Designing a minibinder for Contactin-4

The target is a fibronectin type-III domain of human Contactin-4, a cell adhesion protein of the nervous system. The site is the exposed edge of a beta sheet and the largely hydrophobic face beside it.

Target sequence: TPANVSGGGGSKSELVITWETVPEELQNGRGFGYVVAFRPYGKMIWMLTVLASADASRYVFRNESVHPFSPFEVKVGVFNNKGEGPFSPTTVVYSAEE

Starting minibinder, 65 residues: NPVIDDVVRYTPEPEARRNEEAARRQADRVFDRALRALLAIAAAVRRSGIFDGRPFQINMIIEPQ

Modelled complex:
Amino acid sequence: TPANVSGGGGSKSELVITWETVPEELQNGRGFGYVVAFRPYGKMIWMLTVLASADASRYVFRNESVHPFSPFEVKVGVFNNKGEGPFSPTTVVYSAEE
Amino acid sequence: NPVIDDVVRYTPEPEARRNEEAARRQADRVFDRALRALLAIAAAVRRSGIFDGRPFQINMIIEPQ
């Protein structure tokens, strides 16, 4: 599982999410990548992004609807060609300040 | 890094919502189904060879019902 999922910073209207990549020996096969799930705090439906890169360690969501310094719930999961793996614990990340 | 140009849209099956616990369970089911769909799309993109092993990104919007 990805470690130390965190975030913060970035430009206006951005939500920046970062994590520590999974070491190659723990990737359990070819085609390793990450799934970022995030949602505004208090909402039930997640937004999803696949990053088909074993080297991915951050994702930036840019949308004019992102309010400054607003909390989001975030978790990062993994997958490879054999299927999906586990998600990190959910954490709270704040969008960029104005 | 190359990004799939279109945002993939996932429309959940309609269901009646009676209370907050039921809404949460439905949201979890929607998440699981959307995740499986997204990963199937990613696998199909890899099989196509369009990116020839290079990294790519797919964004999915789960539309409310």

All structures and binding effects described here are computed predictions rather than laboratory measurements.

The binder's second strand runs along the sheet edge, where its Phe56, Ile58 and Met60 form backbone hydrogen bonds with target Ala52, Val50 and Leu48. Its second helix lays Phe31, Leu35, Leu38 and Leu39 across the neighboring face. Each trial makes a few replacements in the running best, beginning with this design.

Trial 1 changes Leu35 to Tyr, Ala42 to Trp and Arg46 to Val, all in the second helix. In this variant, predicted recognition of the target is far poorer. Beforehand, Leu35 rests on target Val35 and Phe87, Ala42 grazes target Val50, and Arg46 hydrogen-bonds to target Gly31 and Asn81. The variant cannot be placed reliably, so crowding by the new rings and loss of arginine's bonds are only possible explanations.

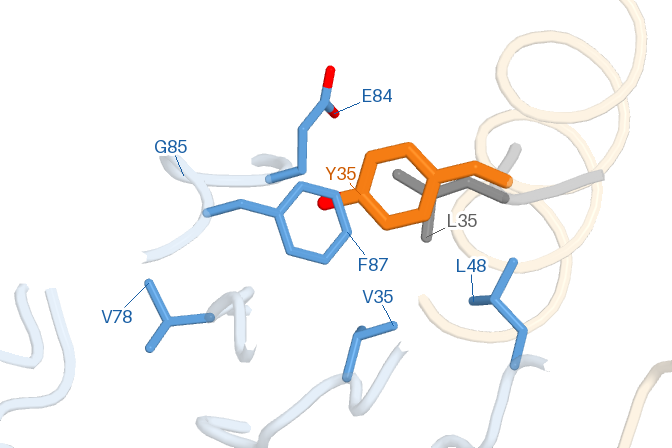
Binder Leu35 to Tyr, with the old side chain gray, the new one orange and target residues blue, including Val35, Glu84 and Phe87. Here and below, any dashes link polar atoms that lie close in one sampled model; some don't hold up in repeat predictions, and the text doesn't count them.

Trial 2 changes Phe31 to Tyr, Leu38 to Pro and Ala42 to Ile. This binder is predicted to underperform the running best by a wide margin. Phe31 originally nestles among target Ala37, Trp46, Leu48, Lys75 and Phe87, while Leu38 covers target Leu48, Thr49 and Val50. No dependable complex emerges, but burying a hydroxyl or trading that leucine for a helix-straining proline could be costly.

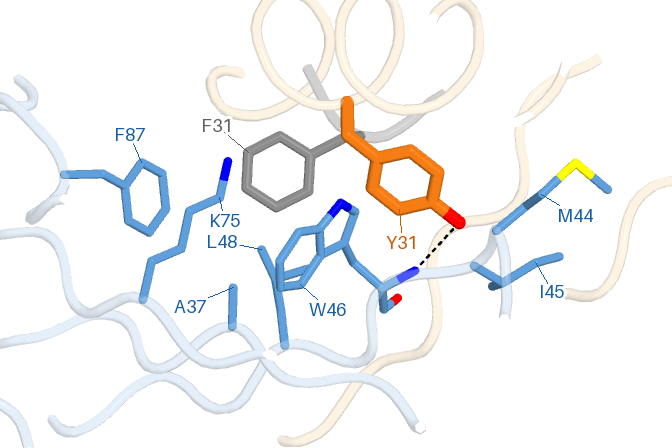
Binder Phe31 to Tyr, with target Ala37, Trp46, Leu48, Lys75 and Phe87.

Trial 3 changes Leu35 to Phe, Leu39 to Pro and Ile58 to Arg. Per the model, these replacements probably leave recognition intact. Phe35 keeps leucine's partners and adds target Glu84, while Pro39 exchanges target Phe79 for Gly83. Arg58 preserves the bond to target Val50, as a backbone interaction allows. With no net gain, the starting design stays.

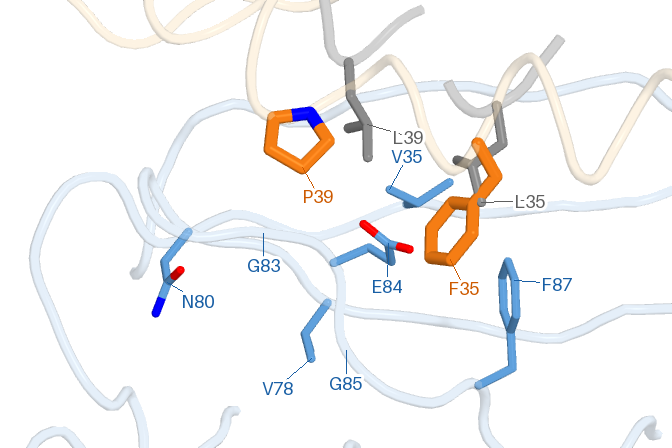
Binder Leu35 to Phe and Leu39 to Pro, with target Val35, Gly83, Glu84 and Phe87.

Trial 4 changes Arg24 to Glu, Ala27 to Ser and Ala42 to Val. The modeled complex suggests that binding is essentially unchanged. Along the helix, Glu24 leans more fully on target Met44, and Ser27 hydrogen-bonds to that residue's backbone, although binder Ala23 loses touch with it. Val42 reaches target Val50 and Phe79. Gains and losses may cancel, and nothing is kept.

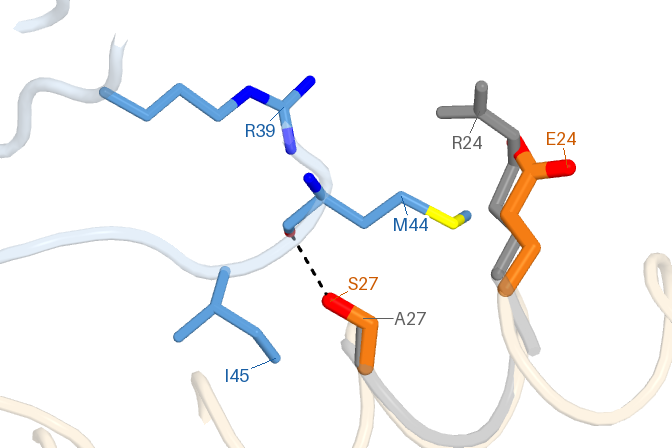
Binder Ala27 to Ser and Arg24 to Glu, with target Arg39, Met44 and Ile45.

Trial 5 changes Ala27 to Asp and Asn59 to Thr. The pair is expected to make the design bind no differently, and it is set aside. Asp27 still meets target Met44, and threonine's hydroxyl can stand in for asparagine's amide, retaining a hydrogen bond to target Thr49.

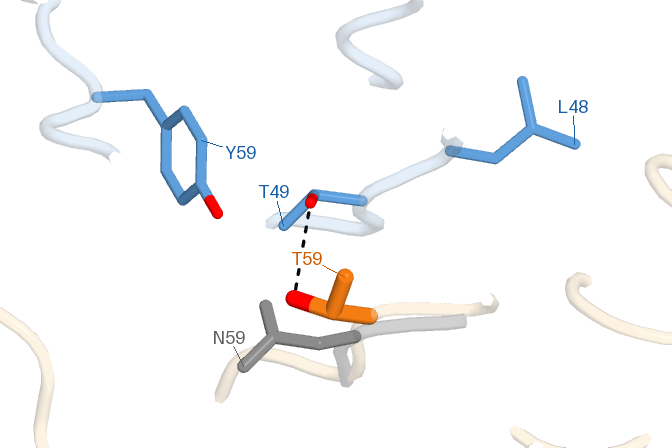
Binder Asn59 to Thr, with target Leu48, Thr49 and Tyr59.

Trial 6 changes Phe31 to Met, Arg46 to Gly and Ile62 to His. In this variant, computed recognition is far poorer. The replacements remove the ring beside target Trp46 and Phe87, the side chain bonding to target Gly31 and Asn81, and a hydrophobic partner for target Ile45. The new arrangement is uncertain, and any of these losses could contribute.

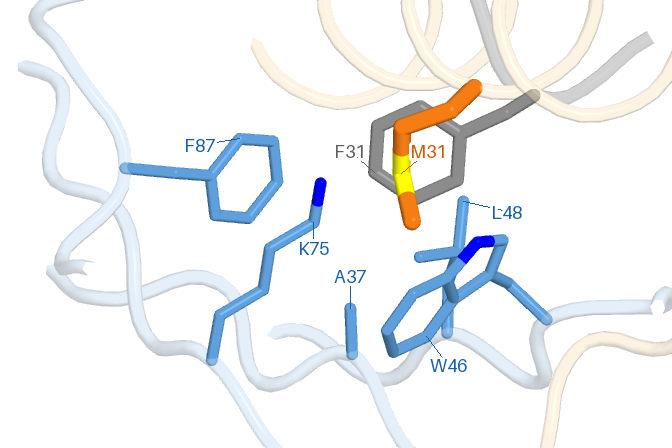
Binder Phe31 to Met, with target Trp46, Leu48, Lys75 and Phe87.

Trial 7 changes Ala27 to Trp and Pro55 to Gln. The resulting binder is predicted to underperform the running best. Ala27 sits against target Met44, and Pro55, in a loop, against target Ser53. Since serine and aspartate are tolerated at position 27, tryptophan may simply be too bulky, though there is no trustworthy structure to check.

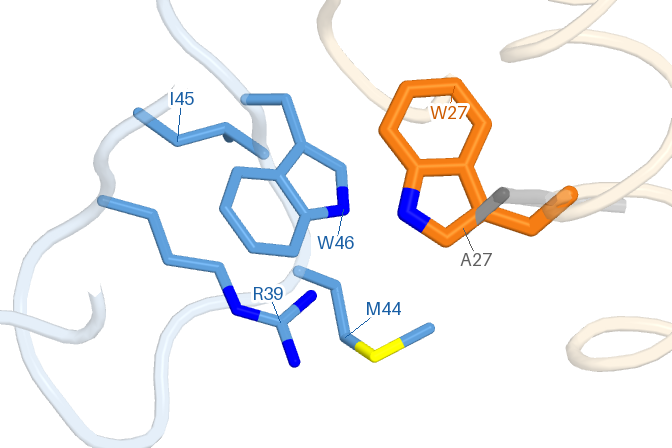
Binder Ala27 to Trp, with target Arg39, Met44, Ile45 and Trp46.

Trial 8 changes Glu21 to Ala, Ala34 to Ser and Leu35 to His. Per the model, this probably enhances recognition greatly. His35 retains contact with target Val35 and Phe87 and adds packing and a hydrogen bond with target Glu84. A polar ring plausibly suits this border between hydrophobic and charged surface. Position 21 has no lasting target contact and position 34 only brushes target Leu48, before and after, so histidine is the likeliest contributor, though it is not tested alone. All three replacements enter the running best.

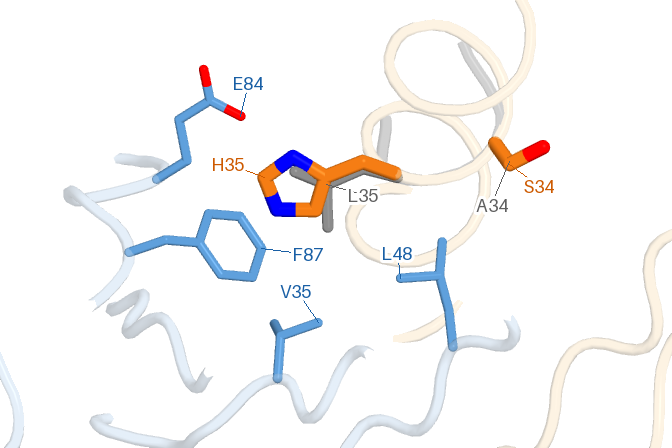
Binder Leu35 to His and Ala34 to Ser, with target Val35, Leu48, Glu84 and Phe87.

Trial 9 changes Glu20 to Val, Phe31 to Ile and Ile62 to Leu. The modeled complex suggests much looser binding than the running best. Ile31 still touches target Trp46 and Leu48 but misses Lys75 and Phe87, and binder His35 loses its bond to target Glu84. Val20 leaves target Met44, while Leu62 gives up target Ile45 and gains a backbone bond to Trp46. New salt bridges elsewhere apparently cannot make up for the losses.

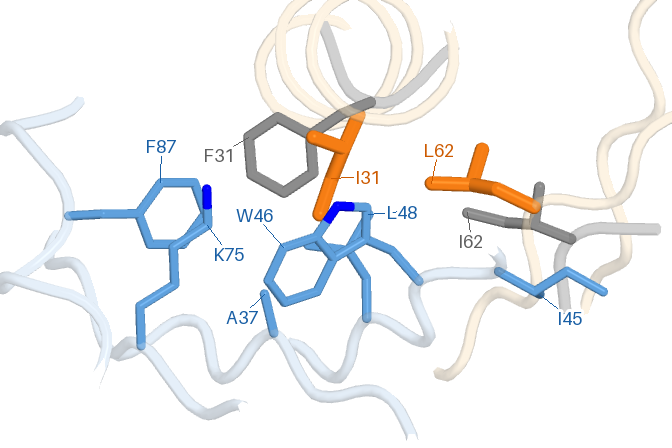
Binder Phe31 to Ile and Ile62 to Leu, with target Ile45, Trp46, Leu48, Lys75 and Phe87.

Trial 10 changes Glu20 to Pro, Asp32 to Arg and Ala42 to Val. Together they are predicted to make the design bind better, and they are carried forward. Val42 settles against target Val50 and Phe79, where alanine hardly reaches Val50. Pro20 only skims target Met44, and neither residue at position 32 holds a target contact. The added hydrophobic packing may help, but the same valine comes with no net gain in trial 4, so the accompanying changes probably matter.

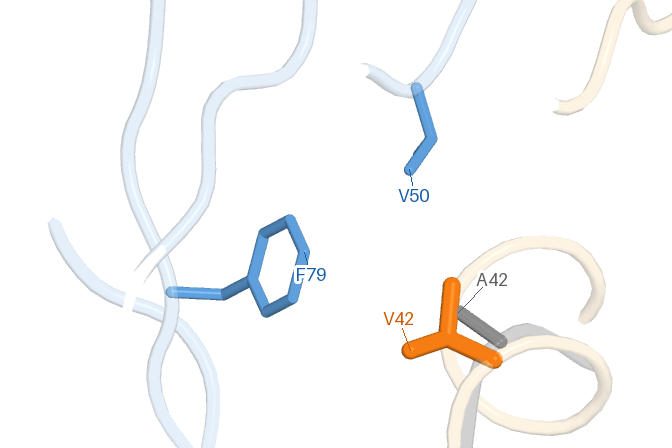
Binder Ala42 to Val, with target Val50 and Phe79.

Trial 11 changes Val30 to Met and His35 to Asn. In this variant, predicted recognition is poorer. Asn35 keeps the hydrogen bond to target Glu84 and contact with Phe87, but no longer covers target Val35. Target Ile45 loses its contacts with binder positions 10, 30 and 62. The hydrogen bond seems insufficient without the surrounding packing, though either replacement could be responsible.

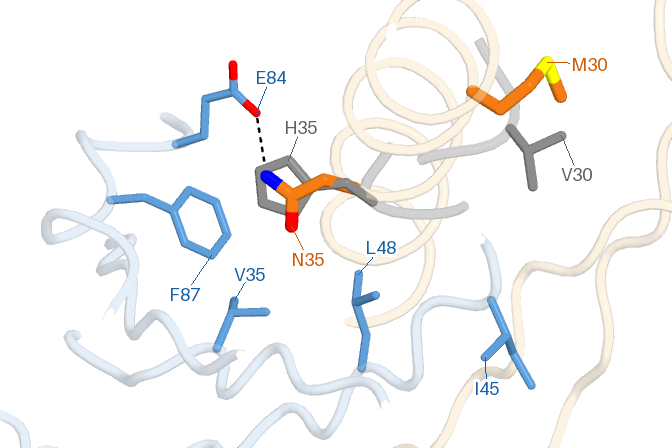
Binder His35 to Asn and Val30 to Met, with target Val35, Ile45, Glu84 and Phe87.

Trial 12 changes Ile58 to Val and Ile62 to Met, both in the second strand. This binder is expected to underperform the running best. Val58 maintains the backbone bond to target Val50, and Met62 still lies against target Ile45 and Leu48. The contacts do not explain the decline.

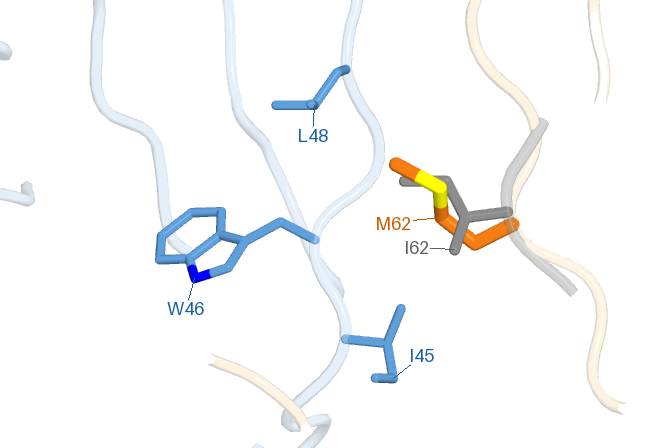
Binder Ile62 to Met, with target Ile45, Trp46 and Leu48.

Trial 13 changes Phe31 to Pro, Leu38 to Pro and Gln57 to Arg. Per the model, this probably impairs recognition severely. In the running best, Phe31 and Leu38 both contact target Leu48, and Gln57 lies along target Thr49 and Leu51. The variant finds no convincing position. Proline lacks the backbone hydrogen a helix uses, so these prolines may distort it while also removing large hydrophobic side chains.

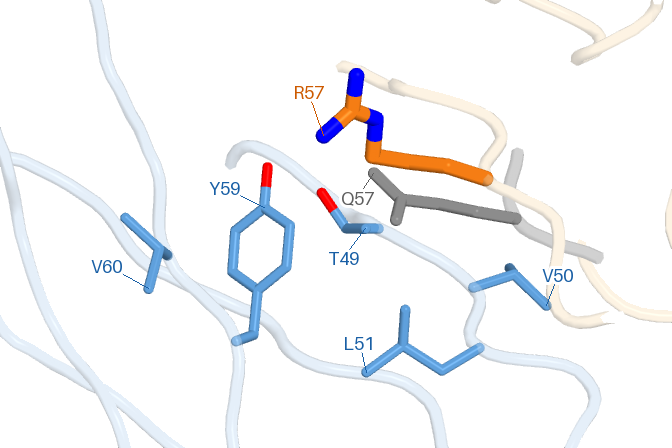
Binder Gln57 to Arg, with target Thr49, Leu51 and Tyr59.

Trial 14 changes Arg46 to Met and Phe56 to Met. The modeled complex suggests that binding loosens sharply. Methionine cannot donate arginine's hydrogen bonds to the target's Gly31 backbone and Asn81, and Met46 makes no lasting contact. Met56 keeps the backbone bond to target Ala52 but loses the ring's packing there. Both changes plausibly weaken this end of the interface.

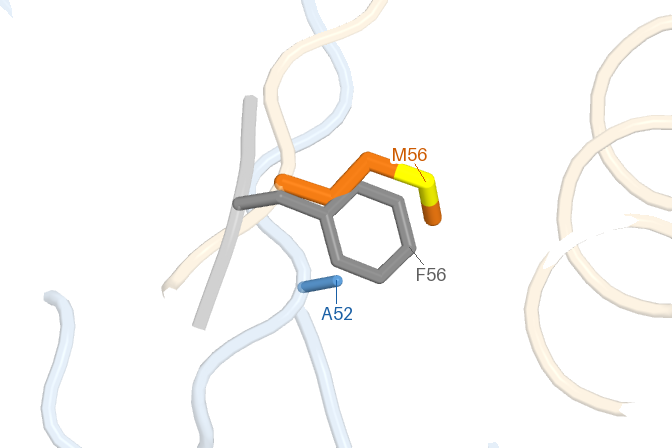
Binder Phe56 to Met, with target Ala52.

Trial 15 changes Pro20 to Glu, Arg46 to Leu and Phe56 to Met. These replacements are computed to make the design bind far worse. Glu20 restores a residue that earlier touched target Met44, but leucine has no polar side chain for target Gly31 and Asn81, and the ring beside target Ala52 is gone again. The geometry is unresolved, though the parallel with trial 14 points to position 46, position 56 or both.

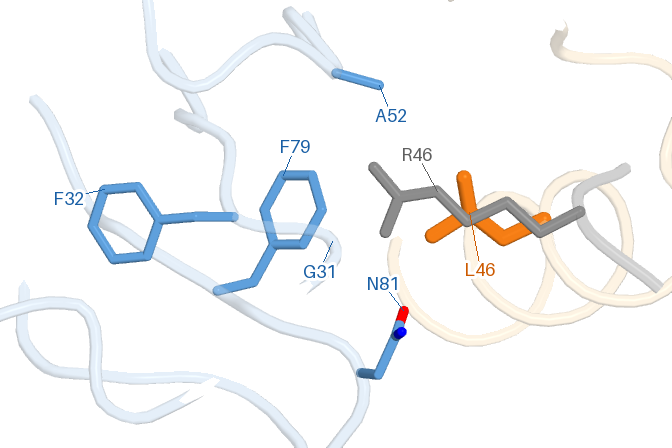
Binder Arg46 to Leu, with target Gly31, Phe32 and Asn81.

Trial 16 changes Asp6 to Leu and Pro55 to Ser. In this variant, predicted recognition is better, and both replacements are kept. Position 6, in the first strand, has no persistent target contact either way, and Ser55 meets target Ser53 as proline does. The contacts offer no explanation, although an effect on the binder's own fold is possible.

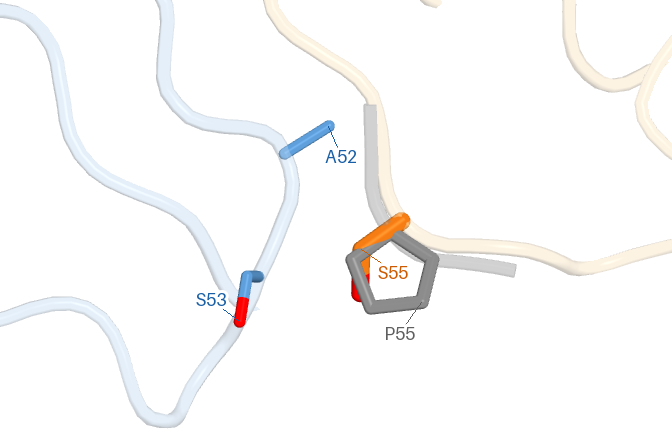
Binder Pro55 to Ser, with target Ala52 and Ser53.

The overall best design combines trials 8, 10 and 16, carrying Leu6, Pro20, Ala21, Arg32, Ser34, His35, Val42 and Ser55. It is predicted to bind far better than the start, and its interface is modeled with confidence.

Final sequence: NPVIDLVVRYTPEPEARRNPAAARRQADRVFRRSHRALLAIVAAVRRSGIFDGRSFQINMIIEPQ

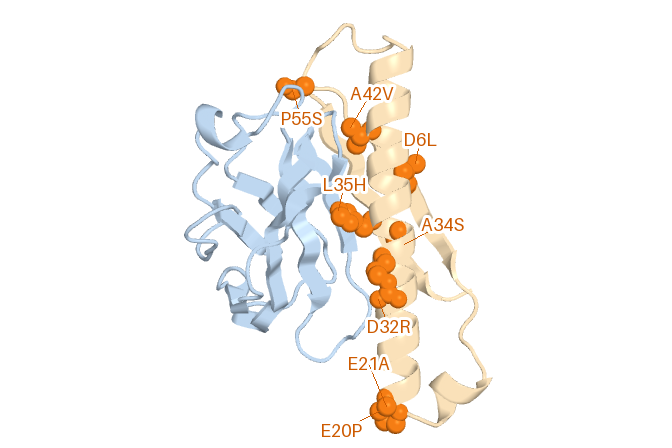
The final complex, with the target pale blue, the binder pale orange and side chains that differ from the start as orange spheres.

For this target, the predictions favor a strand paired with the backbone of target Leu48, Val50 and Ala52, alongside a helix covering the hydrophobic face. On that helix they favor phenylalanine at 31, leucine at 38, a modest hydrophobic residue such as valine at 42, and histidine at 35, which combines packing with a hydrogen bond to target Glu84. Arginine at 46 supplies bonds to the target's loops, while the strand does best with phenylalanine at 56 and isoleucines at 58 and 62.

The predictions disfavor replacing binder Phe31 or Arg46, putting proline at 38, or placing tryptophan at 27 or 42. Every replacement is tried in company, so these preferences are inferences, best supported at positions 31 and 46, where each change accompanies a large predicted loss.